The target, methylated-DNA--protein-cysteine methyltransferase from Paludibacter: MVETSCIRLINTPVGTLRIKGNAEAVTAVEFDDKHEYYVEGELTKPVEMCINQLHEYFRGTLTAFSVPVQMDGTKFQQKVWDSLRDIPFAEQVSYGKIAEEIGTPNGQRAVGNANNHNPIAIVVPCHRVIGADGKLVGYAGGLWRKAWLLEHEAKIAGKESLSLL

The starting binder, a 64-residue minibinder: MKITIKADNLEEYIEALREIIRELGKELSEEEVQRILEELREKFGYKVYYFRNEKGKLSVLIIR

This is the structural model for those sequences.
């Protein structure tokens, strides 16, 4: 069980993010679509670090997060989330590739479910997992955010990119 | 429905695709979408991603 003692909000190009943590780690990064604007507790070093790194990520000056994280979930979910953290900036992998990496061949659907339950958006890069056929499926923050993050990373990495609405 | 794009270069292909998405995007089946996007991948070597919103509007992201 992860304890939360600090909650902060930041504004970003993908909307308001809610960042939760304790004295040792960030425990959640969530999208505040209901605009509740709730803050709590004394600022902790991990939450401050996360805020700074997220600002750098959106500015395009940070490509790898180093903030400590603490994620509560099943053994399977934790295997998936750990595998996500190895996906490099501006790269994508399929659900099937993740399933293979964690030793569950044919487990693509279960990987997708765990991916959608990622408690720490962006920092744990679930947006970098895509279907083998290119269909964007499942993202807790909505598929427009997933597409936005993918295009953002491609642009920062110097890749050609184009969105057709 | 069967849609074929005849274009000699990427810019012409993208412009035709933009029109198809605008005019027919909500009516295209998943198979039709996949066929069109696979032609783009095969002809030009791009990574192509897509999704639909809750109203069925098709959005496409192309990355080299």
């Amino acid at each position: 069980m992860v304890e939360t003692s600090c909650i902060r909000l930041i504004n970003t190009p993908v909307g308001t993010l809610r960042i939760k943590g304790n004295a040792e780690a960030v425990t959640a990064v969530e999208f505040d679509d209901k605009h509740e604007y709730y803050v709590e507790g004394e600022l902790t070093k991990p939450v401050e670090m996360c805020i700074n790194q997220l600002h750098e990520y959106f500015r395009g000056t940070l490509t790898a997060f180093s903030v400590p994280v603490q994620m509560d979930g099943t053994k399977f979910q934790q295997k998936v989330w750990d595998s996500l953290r190895d996906i490099p900036f501006a790269e994508q992998v399929s659900y099937g590739k993740i399933a293979e990496e964690i030793g569950t061949p044919n487990g693509q659907r279960a990987v997708g479910n765990a991916n959608n339950h990622n408690p720490i958006a962006i920092v744990v890069p679930c947006h970098r997992v895509i279907g083998a056929d290119g269909k964007l499926v499942g993202y807790a923050g909505g598929l427009w955010r997933k597409a936005w993050l993918l295009e953002h990373e491609a642009k920062i990495a110097g890749k050609e990119s184009l969105s057709l609405l | 429905m069967k849609i074929t794009i005849k274009a000699d270069n990427l810019e012409e292909y993208i412009e035709a695709l933009r029109e198809i998405i605008r005019e027919l995007g909500k009516e295209l089946s998943e198979e039709e979408v996949q066929r069109i996007l696979e032609e783009l991948r095969e002809k030009f070597g791009y990574k192509v991603y897509y999704f639909r919103n809750e109203k069925g509007k098709l959005s496409v992201l192309i990355i080299r």

The site included target loop residues Q92, I130 and D133 to L136, a helical surface from L143 to A154, and a strand from E160 to L164. Binder strand 1 formed backbone hydrogen bonds with the loop at G134 and L136, strand 2 paired with the target strand, and two helices added side-chain contacts. All structures and binding effects described here were computed, not measured. Residues numbered 90 and above belong to the target, the rest to the binder.

## Variant 1

The substitutions were Y to F at position 50, R to K at position 52 and I to L at position 63. Y50 had paired with target G134 and L136, R52 had grazed L143, and I63 had rested against A154 and K159. In silico, the set was expected to lower affinity sharply. No reliable complex emerged, so contacts could not explain why such conservative changes failed.

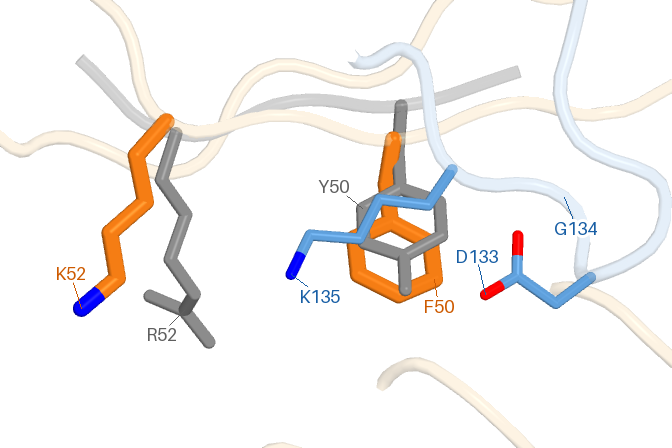
Y to F at position 50 and R to K at position 52 near target D133, G134 and K135, with old side chains gray, new ones orange and target residues blue. Throughout, dashed lines are the polar contacts of just the one model drawn; the text counts only contacts that most of the models share.

## Variant 2

R to V at position 18 and R to N at position 41 altered the helices. R18 had brushed the target strand, while R41 had hydrogen-bonded to the D133 backbone. Judged against the current lead, still the starting design, predicted binding diminished. V18 met L164, but I21 lost it, and N41 was probably too short to reach the loop.

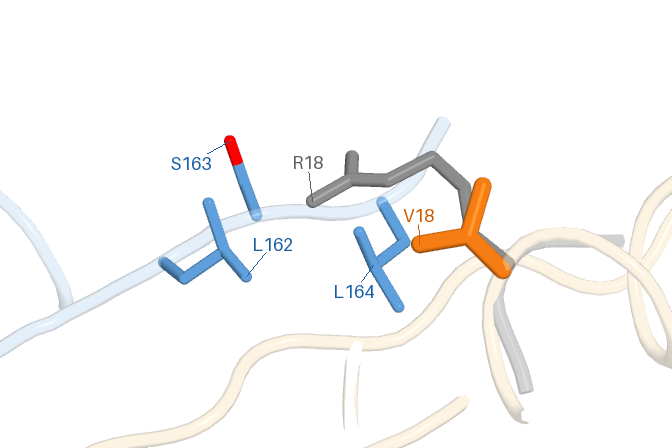
R to V at position 18, beside target L162, S163 and L164.

## Variant 3

This variant combined Y to W at position 49, Y to E at position 50 and V to I at position 60. Y49 had hydrogen-bonded to target Q92 and touched I130, G134 and L136; Y50 and V60 had supplied backbone pairing. The complex was predicted to be far weaker than the current lead's. It could not be modelled with confidence, leaving crowding by W49 or the loss of the ring at 50 as conjectures.

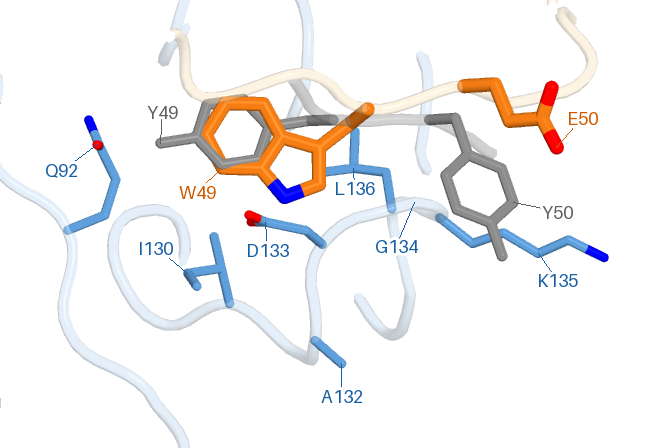
Y to W at position 49 and Y to E at position 50, near target Q92, I130 and A132 to L136.

## Variant 4

Y to F at position 49 and F to Y at position 51 moved a hydroxyl along strand 1. Y49 had bonded to target Q92, and F51 had lain against L136, L143, W144 and A147. With both introduced, the predicted verdict was improvement, and this became the current lead. Both rings kept their neighbours, K47 took over the bond to Q92, and L61 reached L150. The largely nonpolar pocket may have suited F49, though the substitutions were not separated.

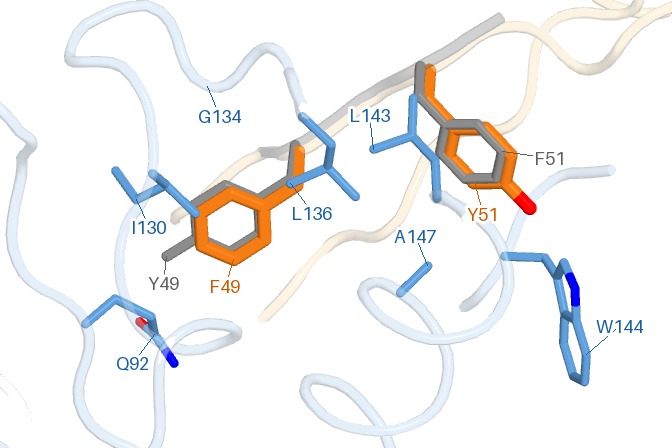
Y to F at position 49 and F to Y at position 51, with target Q92, I130, L136, L143, W144 and A147.

## Variant 5

L to W at position 17 and I to M at position 62 replaced residues that both touched target L164. The computed call was no real difference, so neither was kept. W17 made only glancing contact, while M62 held the backbone pairing and added side-chain contact with L162. Gains and losses may have cancelled.

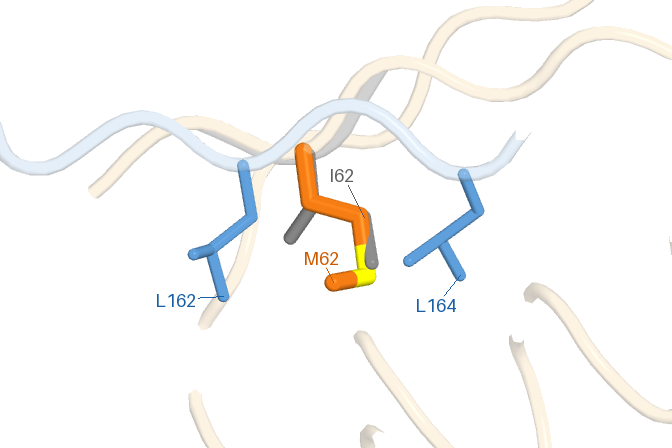
I to M at position 62, beside target L162 and L164.

## Variant 6

Next came Y to W at position 50, L to I at position 61 and R to I at position 64. Y50 had lain against target G134 and K135, L61 had touched L150 and E151, and R64 had formed a salt bridge with E160. Per the model, the set probably enhanced recognition, and it became the current lead. Backbone pairing survived, I61 met A147 and E151, I64 met L162, and F49 reached L150. Better nonpolar packing plausibly outweighed the lost salt bridge.

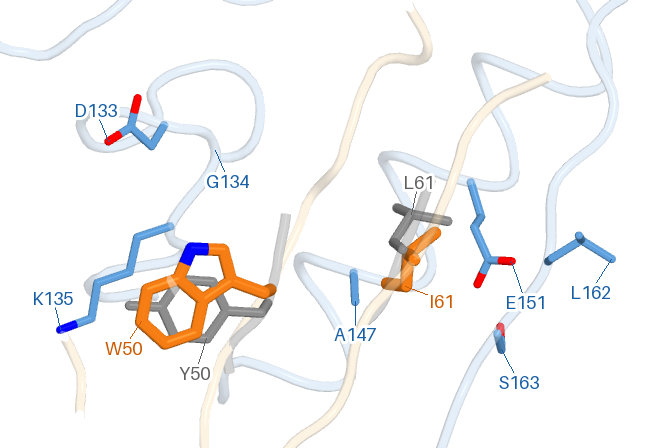
Y to W at position 50 and L to I at position 61, with target G134, K135, A147 and E151.

## Variant 7

F to Y at position 49, I to L at position 61 and I to R at position 64 restored starting residues. F49 had occupied the pocket by target I130 and L150, I61 had touched A147 and E151, and I64 had touched L162. In silico, the reversions were expected to lower affinity. Y49 bonded to Q92 and R64 bridged to E160 again, but their contacts with L150 and L162, respectively, disappeared. The polar bonds apparently did not repay that packing.

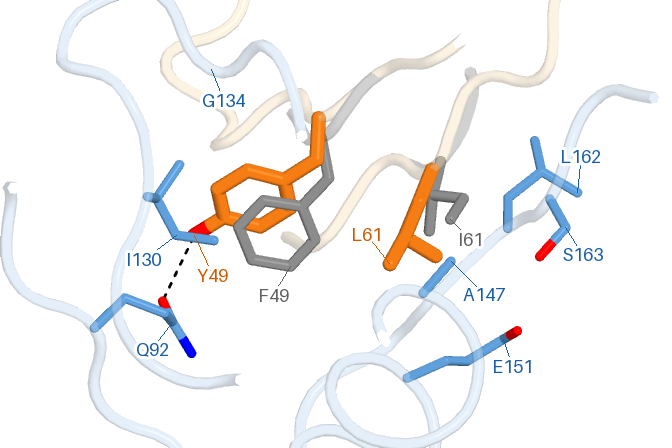
F to Y at position 49 and I to L at position 61, with target Q92, I130, A147 and E151.

## Variant 8

L to W at position 17 was paired with I to T at position 61. L17 had touched target L164, and I61 had touched A147 and E151. Against the current lead, predicted binding fell steeply. T61 hydrogen-bonded to E151 but left A147, and W17 only skimmed L164. Since W17 had been tolerated in variant 5, the smaller, polar T61 was the likelier cause.

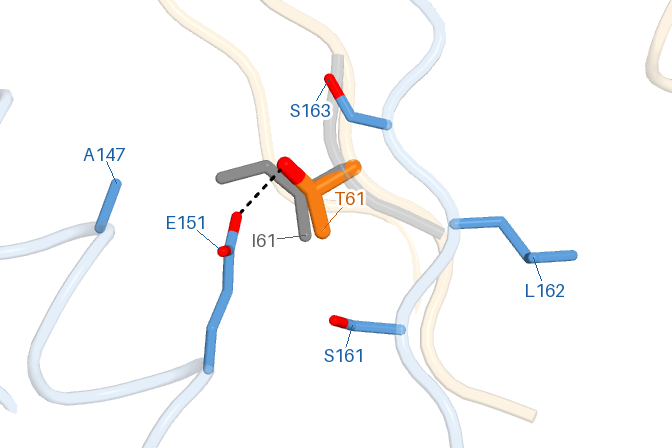
I to T at position 61, near target A147 and E151.

## Variant 9

The substitutions were R to Y at position 22, F to K at position 49 and I to L at position 63. R22 had had no lasting target contact, F49 had filled its pocket, and I63 had touched target A154 and K159. The complex was predicted to be much weaker than the current lead's, and no dependable arrangement was found. Burying a charge at 49 was a plausible cost, although L63 had also featured in variant 1.

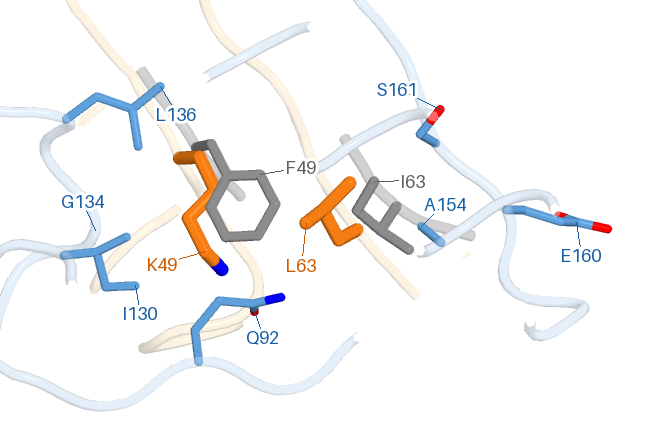
F to K at position 49 and I to L at position 63, with target Q92, I130, L136 and A154.

## Variant 10

I to F at position 61 and I to R at position 63 enlarged strand 2 residues that had faced target A147 and E151, and A154 and K159, respectively. With both introduced, the predicted verdict was severe impairment. R63 formed a salt bridge with E151 and a hydrogen bond with S161, and F61 added S163. However, F49 lost L150 and K47 lost Q92, suggesting that the added bulk displaced strand 1.

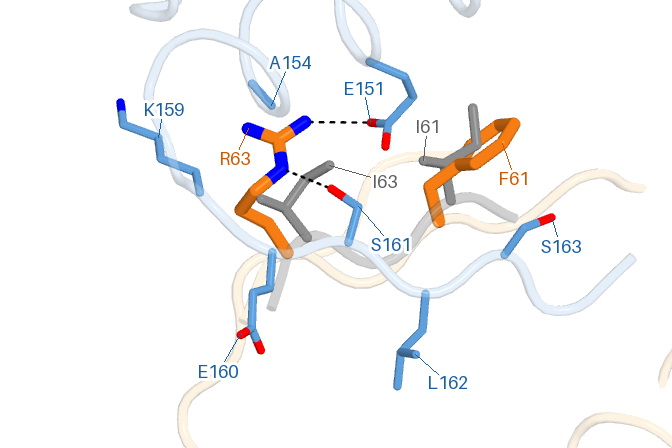
I to F at position 61 and I to R at position 63, with target E151, A154, K159, S161 and S163.

## Variant 11

This variant made L to F at position 10 and S to H at position 59. L10 had made no steady target contact, and S59 had brushed target L164 and L165. The computed call was better, and the pair entered the current lead. H59 settled against L165 and F10 grazed L162, although I62 lost side-chain contact with L164. The larger rings may have covered the target's nonpolar tail more fully.

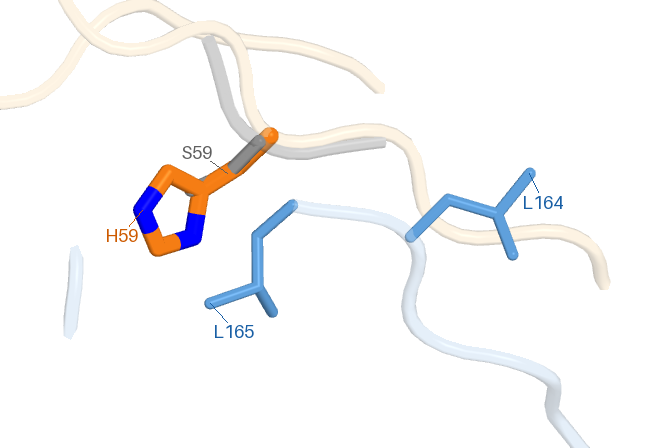
S to H at position 59, beside target L164 and L165.

## Variant 12

I to L at position 14 accompanied Y to E at position 51. I14 had touched target L162 and L164, and Y51 had touched L136, L143 and A147. Per the model, the pair probably impaired recognition. L14 kept the same partners, whereas E51 lost A147. A carboxylate likely suited this nonpolar patch poorly, despite a new hydrogen bond from H59 to S163.

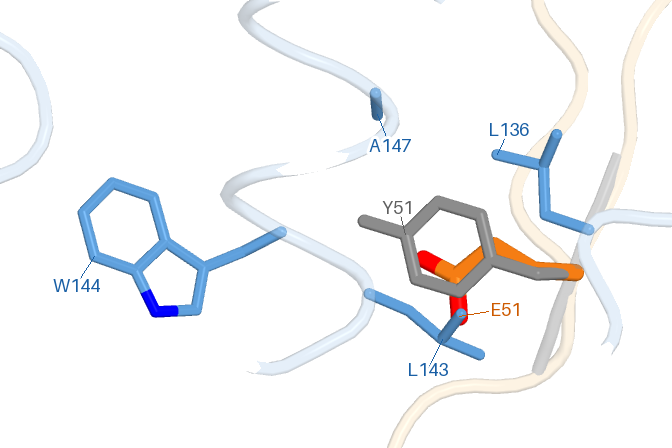
Y to E at position 51, with target L136, L143, W144 and A147.

## Variant 13

V to T at position 48 and W to M at position 50 both faced the target loop, where V48 had grazed D133 and G134 and W50 had lain against K135. In silico, they were expected to lower affinity. M50 kept the backbone pairing and K135 contact, but Q34 lost its bond to D133. Flexible methionine may have supported the loop less well, though the contacts gave no firm explanation.

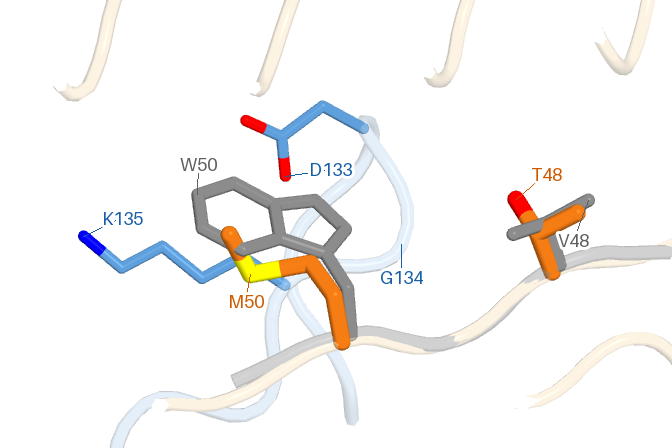
V to T at position 48 and W to M at position 50, beside target D133, G134 and K135.

## Variant 14

F to Y at position 49 and Y to F at position 51 reversed variant 4. F49 had touched target Q92, I130, L136 and L150, and Y51 had touched L136, L143 and A147. Compared with the current lead, predicted binding diminished. All those contacts persisted, and Y49 even bonded to Q92. The result agreed with variant 4, perhaps reflecting a cost of burying the hydroxyl at 49 that contacts alone did not reveal.

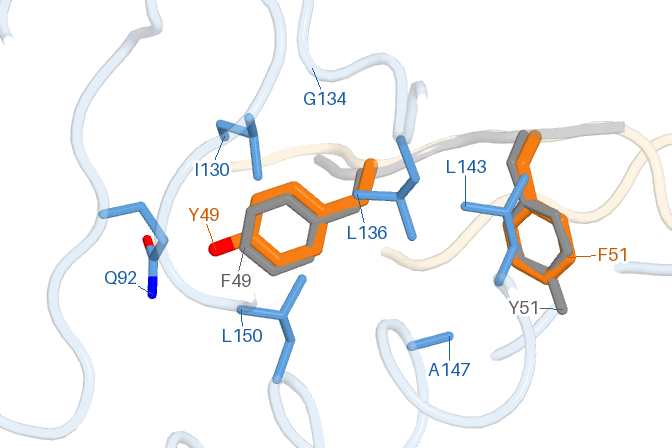
F to Y at position 49 and Y to F at position 51, with target Q92, I130, L136, L143, A147 and L150.

## Variant 15

The substitutions were K to E at position 47 and I to N at position 63. K47 had bonded to target Q92, and I63 had touched A154 and K159. The complex was predicted to hold far less tightly than the current lead's. E47 bridged to K159 and N63 bonded to S161, but the earlier contacts vanished and F49 lost L150. Polar gains again seemed a poor trade for packing.

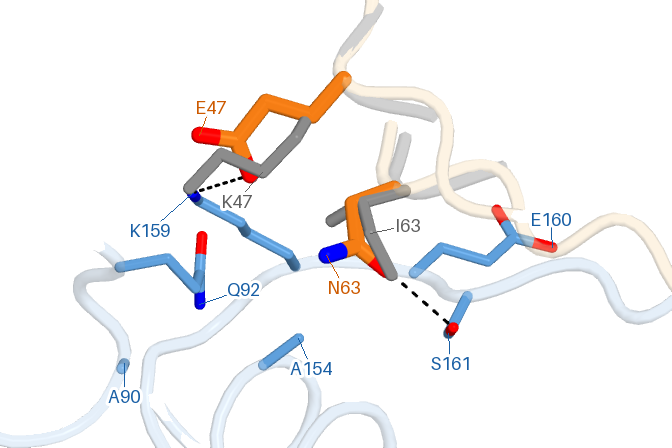
K to E at position 47 and I to N at position 63, with target Q92, A154, K159 and S161.

## Variant 16

This variant joined R to Q at position 18, E to Y at position 30 and K to R at position 47. R18 had touched target L164, E30 had formed a salt bridge with K135, and K47 had bonded to Q92. With these introduced, the predicted verdict was impairment. Q18 bonded to the L165 backbone, Y30 to D133, and R47 to Q92 and the A90 backbone. Losing the salt bridge and the bond from Q34 to D133 may have outweighed these.

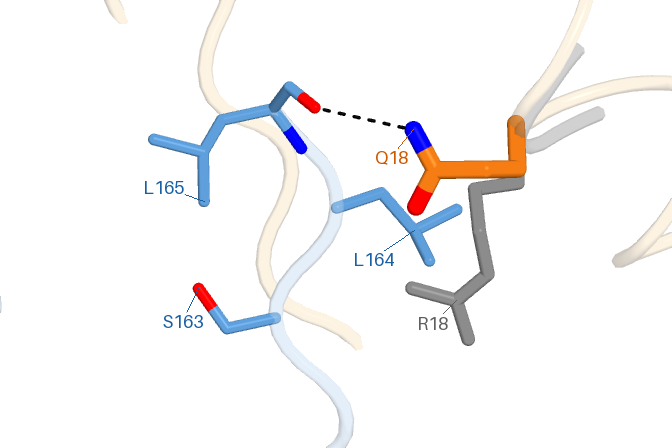
R to Q at position 18, beside target S163, L164 and L165.

## Variant 17

V to L at position 48 came with F to Q at position 49. V48 had brushed the target loop, and F49 had filled its pocket. The computed call was far worse. L48 remained peripheral, while Q49 kept L136 and L150 but lost Q92 and I130, and K47 lost its bond to Q92. A polar, flexible side chain probably filled the pocket poorly.

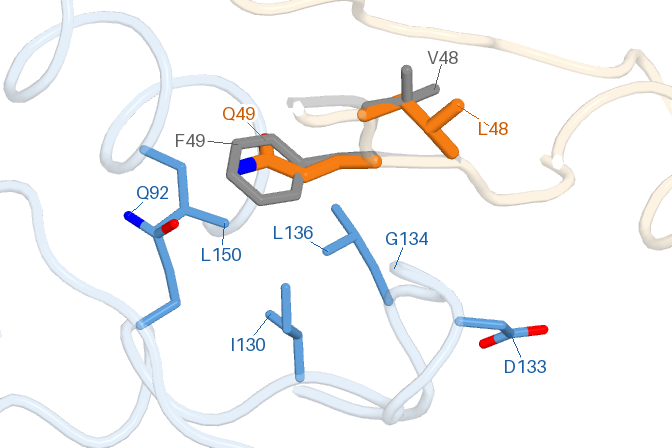
V to L at position 48 and F to Q at position 49, with target Q92, I130, L136 and L150.

## What the target wanted

The best design was variant 11, which also carried the substitutions of variants 4 and 6: MKITIKADNFEEYIEALREIIRELGKELSEEEVQRILEELREKFGYKVFWYRNEKGKLHVIIII

Its interface was modelled with confidence, and it was predicted to bind far better than the start.

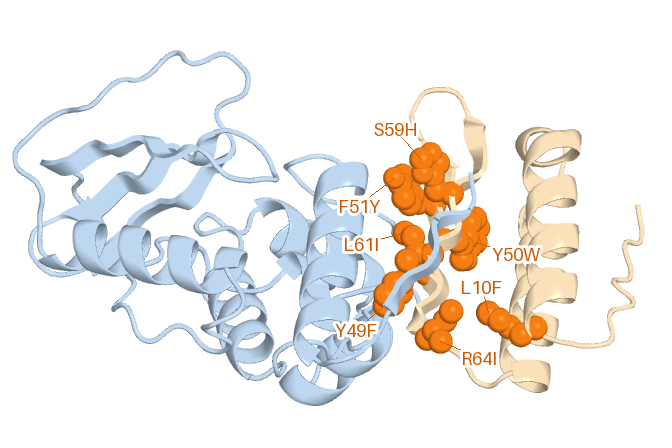
The final complex, with the target pale blue, the binder pale orange and side chains that differ from the start as orange spheres.

The predictions favored backbone pairing on two fronts: binder position 50 with target G134 and L136, and positions 60, 62 and 64 with L164, L162 and E160. Around that frame they favored F49 in the pocket of Q92, I130, L136 and L150, W50 against K135, Y51 over L143 and A147, and compact, branched isoleucines at 61 and 63. Nonpolar I14, L17 and I21, with H59, covered the target's terminal leucines, while E30, Q34, R41 and K47 supplied polar contacts at the rim.

The predictions disfavored polar or charged residues at 49, an acid at 51, threonine or phenylalanine at 61, and every replacement tried at 63, although each came with other substitutions. Above all, they disfavored gaining hydrogen bonds or salt bridges at the expense of nonpolar packing.